The target was an HTH cro/C1-type domain-containing protein.

Its sequence: MPTVKVDLLLRLFFKEEVMNKVIDKAIILCGSREKLATACGVSVMTVGNWLKGLGIKTKYLKPISDATKGEVSVDEILRSLSDN

The starting minibinder: SLAERRQERRLERLIRQIARETGYSALQIAQLVRRMIEDRMVGGSPRALRTGRTLARQADRLIRRFRREENQ

Every structure and outcome described here was predicted by a model, and none was measured in an experiment.

The first mutant changed the binder's M to Y at position 36, in helix 2, and V to I at position 42, in a loop. With these mutations, the binder was expected to bind about as tightly as before. Like the methionine, the tyrosine lay against the target's T3 and V6, but it traded D7 for L10 and S32. Position 42 only grazed target M45 either way. The starting design remained the baseline.

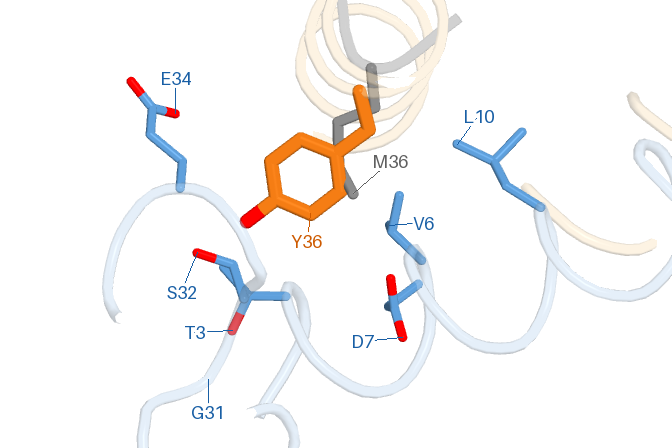
M to Y at position 36 beside target T3, V6, D7, L10 and S32, with the old side chain gray, the new one orange and target residues blue. In every panel, a dashed line is a polar contact in that particular model; a bond that most other predictions lack is treated as absent in the text.

Next came L to K at position 11, in helix 1, with V to A at position 42, a pair that greatly weakened predicted affinity. The leucine had rested on the target's L9 and F13, whereas the mutant could not be placed reliably at all. Putting a charge against that hydrophobic patch was a plausible cause, though the two mutations were not separated. Neither was kept.

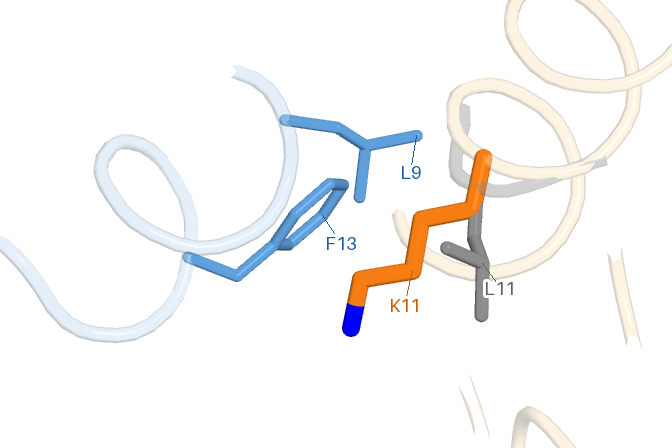
L to K at position 11 near target L9 and F13, with the mutant laid onto the earlier design's pose.

Should the binder carry M to Q at position 36 and A to F at position 48, in helix 3, the prediction was that its affinity would rise. Glutamine kept the contact with target V6 and added hydrogen bonds to the backbone of T3 and D7, where methionine had only packed. Phenylalanine reached target E16 as well as F14, the alanine's sole partner. Either change could have supplied the gain, and both entered the baseline.

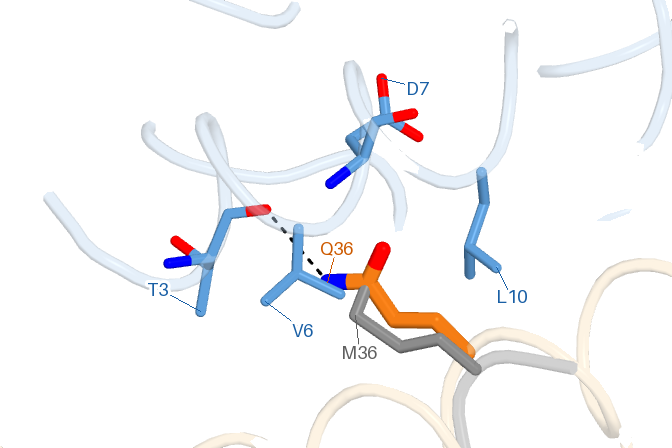
M to Q at position 36, with target T3, V6, D7 and L10.

The mutant with I to V at position 37, in helix 2, brought no real gain or loss in predicted binding. Valine, one carbon smaller, still reached the target's L10 and F14, so that carbon seemed dispensable. The baseline retained isoleucine.

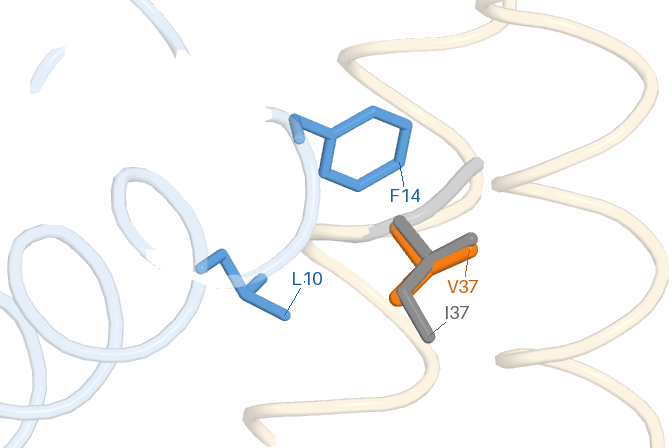
I to V at position 37, next to target L10 and F14.

With L to Y at position 11 and I to L at position 37, the binder was expected to bind far less tightly. The partners did not change: target L9 and F13 for position 11, and L10 and F14 for position 37. The contacts therefore left the loss unexplained, although a bulkier ring or a shifted branch might have fitted poorly. Both mutations were discarded.

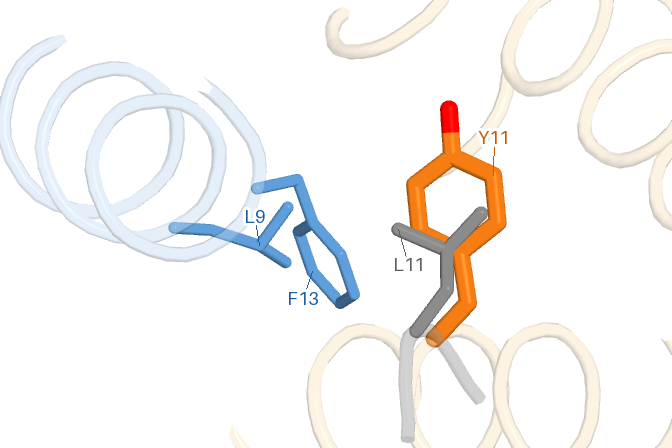
L to Y at position 11, beside target L9 and F13.

Changing F to Y at position 48 and L to I at position 55, both in helix 3, weakened the computed affinity. Tyrosine stayed on target F14 and formed a hydrogen bond with E16, while isoleucine met F13 and F14 as leucine had. A new hydrogen bond was thus no guarantee of progress, perhaps because polar groups must give up water to form one, or because the isoleucine fitted less well. The baseline stood.

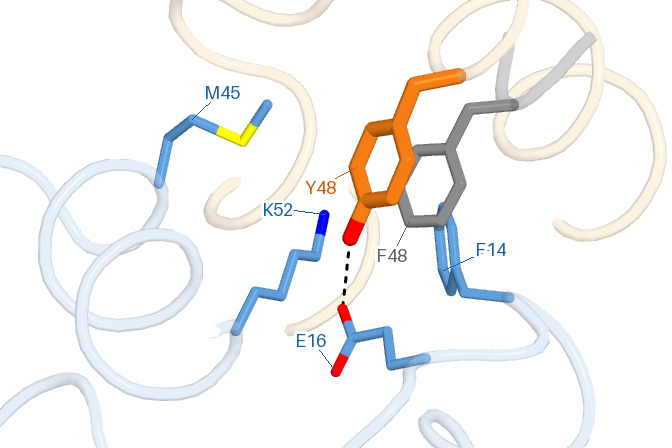
F to Y at position 48, among target F14, E16, M45 and K52.

If the binder carried E to S at position 21, in helix 1, its affinity was predicted to hold roughly steady. Glutamate had formed a salt bridge with target K5, which the short serine hardly reached. The bridge apparently contributed little, as is common when water competes for the charges. The mutation was not adopted.

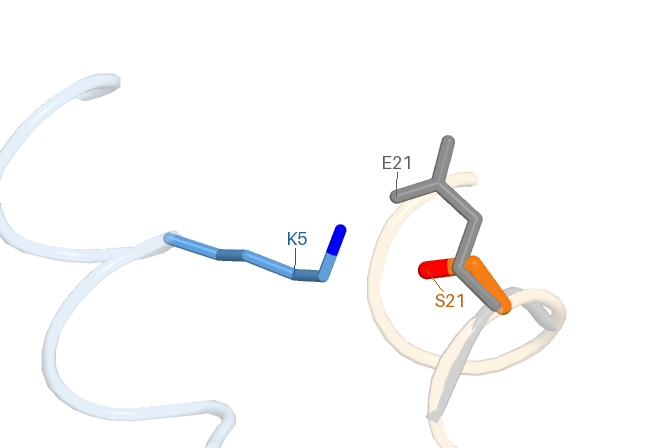
E to S at position 21, near target K5.

The mutant with I to M at position 18, also in helix 1, was one to drop, with poorer predicted binding. Methionine kept target K5, V6 and L9 and added P2, and the binder's Y24 and I29 gained contacts at the target's N-terminus. However, binder L11 lost target L9, and the salt bridge to K5 disappeared. The longer, more flexible side chain may have shifted how helix 1 sat.

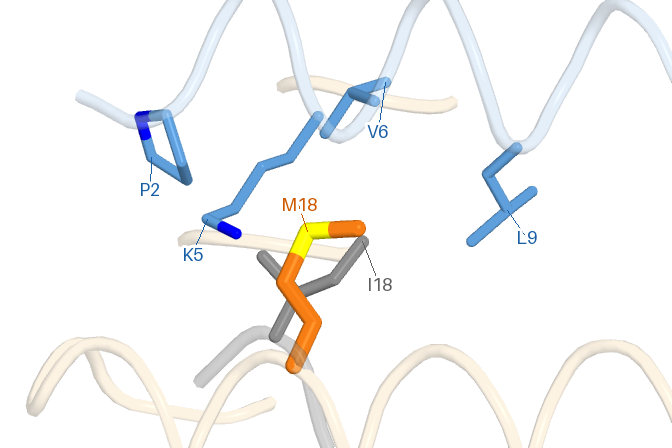
I to M at position 18, with target P2, K5, V6 and L9.

With G to V at position 52, in helix 3, the binder was expected to bind less tightly. Valine pressed against target F14, which glycine had only brushed, but binder L11 lost target L9 and binder R40 lost its hydrogen bond to the backbone of D7. This suggested that the added bulk nudged the partners out of position. Glycine stayed.

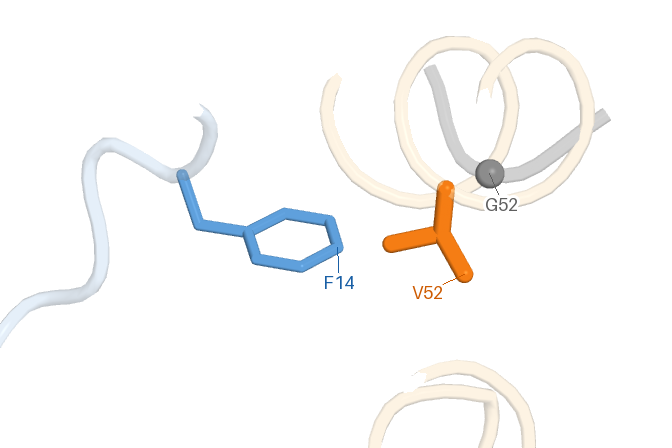
G to V at position 52, beside target F14.

Changing I to T at position 37 left predicted affinity essentially as it was. The smaller, more polar threonine held on to target F14 but let go of L10, while binder R47 gained a hydrogen bond to the backbone of F14. These effects may have offset each other, and the baseline was unchanged.

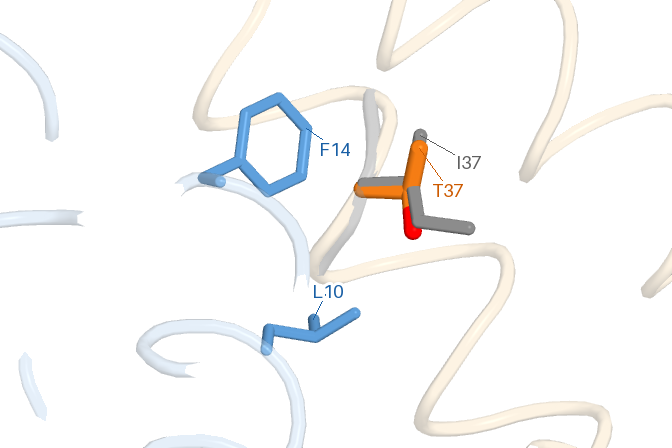
I to T at position 37, with target L10 and F14.

Should the binder carry Q to E at position 36 and I to L at position 37, the model indicated that its affinity would fall. Glutamate still touched target V6 but lost the hydrogen bonds to the backbone of T3 and D7. Unlike glutamine, its charged side chain had no hydrogen to donate, and it sat near the acidic D7. Leucine preserved the contacts with target L10 and F14, but it had also appeared in an earlier losing pair and could not be cleared. Neither was kept.

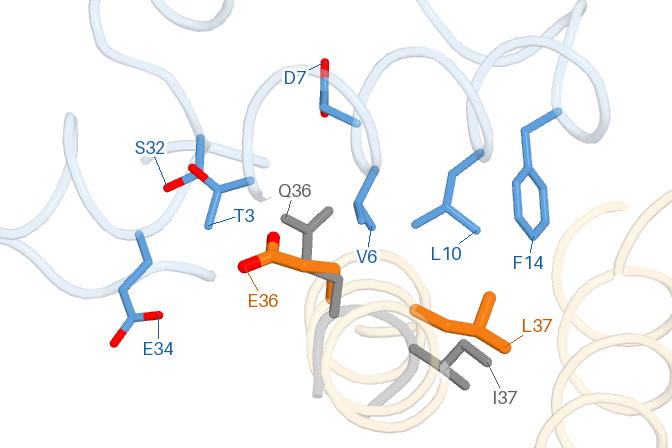
Q to E at position 36 and I to L at position 37, with target T3, V6, D7, L10 and F14.

The mutant with L to Q at position 14, in helix 1, and D to P at position 39, in helix 2, was predicted to bind worse and was set aside. Glutamine kept target L9 but lost F13. Proline stayed on target V44 and removed a negative charge near E34, yet binder Q36 lost its hydrogen bond to D7. Either poorer hydrophobic packing or proline's disruption of the helix could have been responsible.

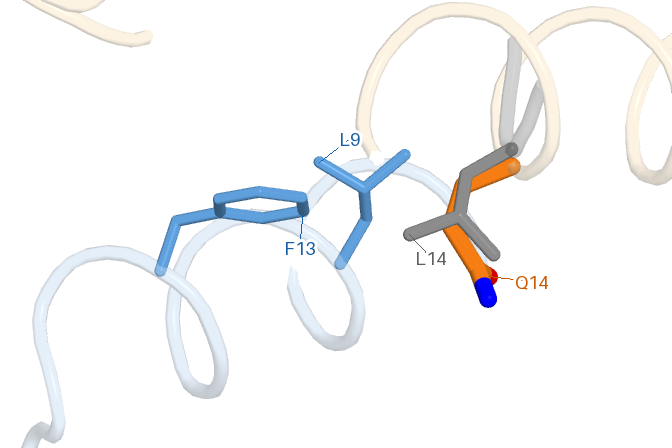
L to Q at position 14, near target L9 and F13.

With R to E at position 10 and E to H at position 21, both in helix 1, the binder was expected to bind about as tightly as the baseline. Position 10 leaned on target F13 with either charge, probably through the carbon stem of its side chain. Histidine made no lasting target contact, again suggesting that the salt bridge to K5 was optional. Neither mutation was carried forward.

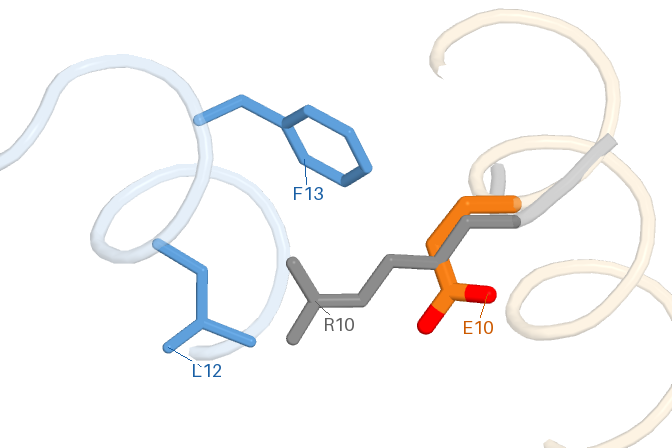
R to E at position 10, beside target L12 and F13.

Changing Y to I at position 24, in the loop after helix 1, made no clear difference to computed affinity. Both side chains rested on target P2, so that contact did not seem to need an aromatic ring. The baseline kept tyrosine.

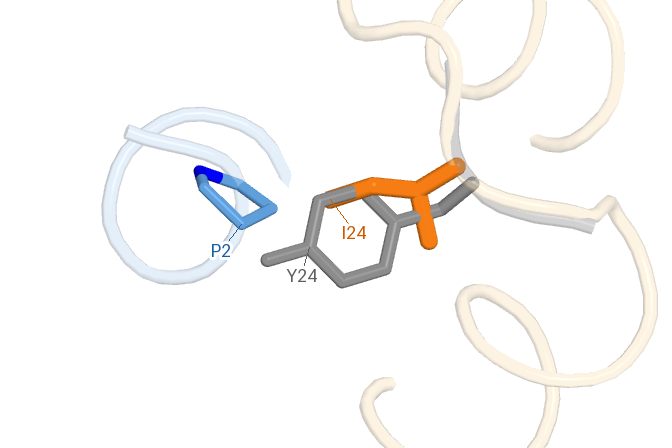
Y to I at position 24, next to target P2.

If the binder carried Y to M at position 24 and T to V at position 51, in helix 3, its affinity was predicted to rise. Position 24 still met target P2, and position 51 still met F14. Elsewhere, binder R47 gained a hydrogen bond to the backbone of F14 and binder F48 reached target K52, though binder L32 lost P2. Replacing threonine's hydroxyl with a methyl plausibly suited the F14 ring, but neither mutation was tested alone. Both joined the baseline.

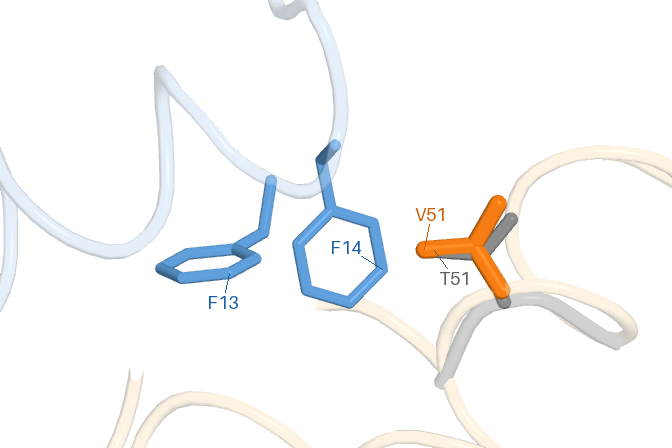
T to V at position 51, with target F13 and F14.

The mutant with M back to Y at position 24 and Q to I at position 36 was dropped, its predicted binding being far worse. Tyrosine added contacts with target M1. Isoleucine lay against target V6 and L10 but could not make glutamine's hydrogen bonds to T3 and D7, and contacts from binder L11, D39 and R47 also disappeared. Losing the amide was a likely contributor, although the reversion may have shared the blame.

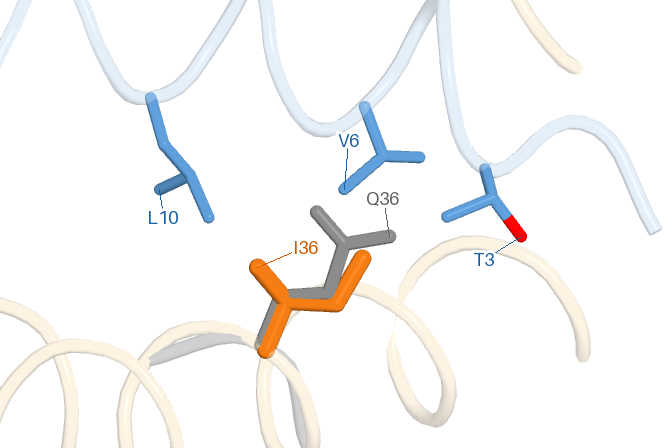
Q to I at position 36 near target T3, V6 and L10, with the old binder laid onto the new pose.

With L to I at position 32, in helix 2, the binder was expected to bind more tightly. In the baseline, leucine touched only target V6, whereas isoleucine reached P2, T3 and V6. The two side chains were the same size, so branching closer to the backbone apparently fitted this surface better, even though binder L11 lost target L9. This mutant became the baseline.

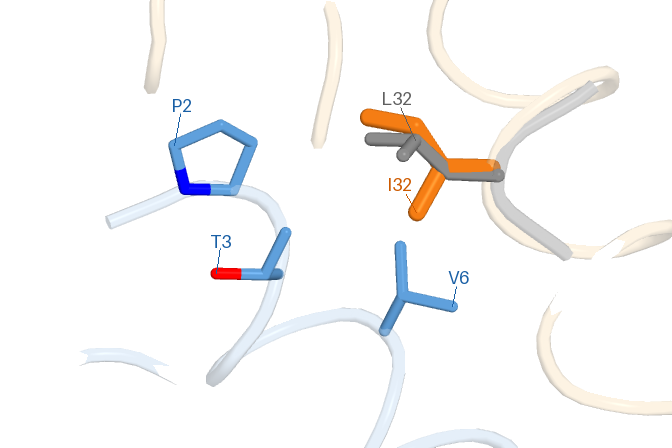
L to I at position 32, among target P2, T3 and V6.

Changing I to M at position 29, also in helix 2, weakened predicted affinity. Either residue merely skimmed target P2 and V6, so the effect looked indirect. Binder I32 lost target P2 and T3, binder I18 lost V6, and binder D39 came close to the similarly charged target E34. Isoleucine may have been bracing its neighbors, and it was retained.

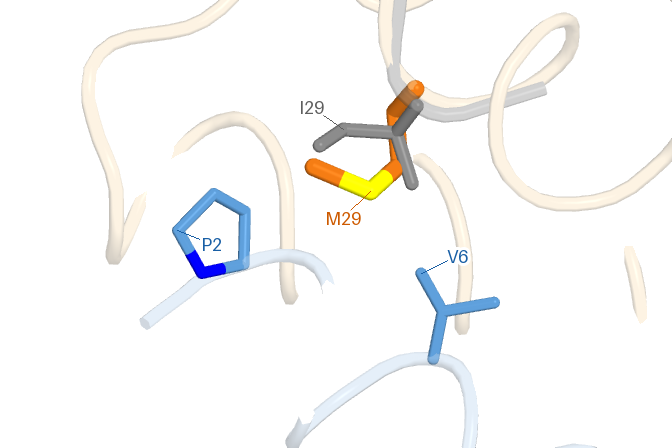
I to M at position 29, near target P2 and V6.

The best design overall carried Y to M at position 24, L to I at position 32, M to Q at position 36, A to F at position 48 and T to V at position 51. Its interface was modelled with confidence, and it was predicted to bind far better than the starting design.

Its sequence: SLAERRQERRLERLIRQIARETGMSALQIAQIVRRQIEDRMVGGSPRFLRVGRTLARQADRLIRRFRREENQ

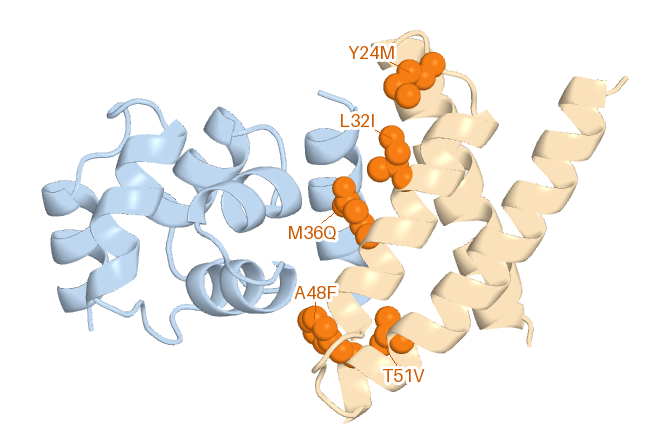
The whole final complex, with the target pale blue, the binder pale orange and the side chains that differ from the start as orange spheres.

What the predictions favored was a close-fitting hydrophobic face along the target's first helix. Binder L11, L14 and I18 covered target V6, L9 and F13, while binder M24 and I32 met target P2, with isoleucine specifically preferred over leucine at position 32. Binder I37, F48, V51 and L55 surrounded target F14. Among these nonpolar contacts, the favored designs had an amide at position 36 that hydrogen-bonded to the target backbone. Binder R35 and R40 supplied salt bridges, though neither was varied.

The predictions tolerated changes at positions 10 and 21, and a smaller branched residue at position 37. They disfavored methionine at positions 18 and 29 and the bulk of valine at position 52. On the less certain evidence of paired mutations, they also argued against lysine or tyrosine at 11, glutamine at 14, glutamate or isoleucine at 36, leucine at 37, proline at 39, and tyrosine at 48 together with isoleucine at 55.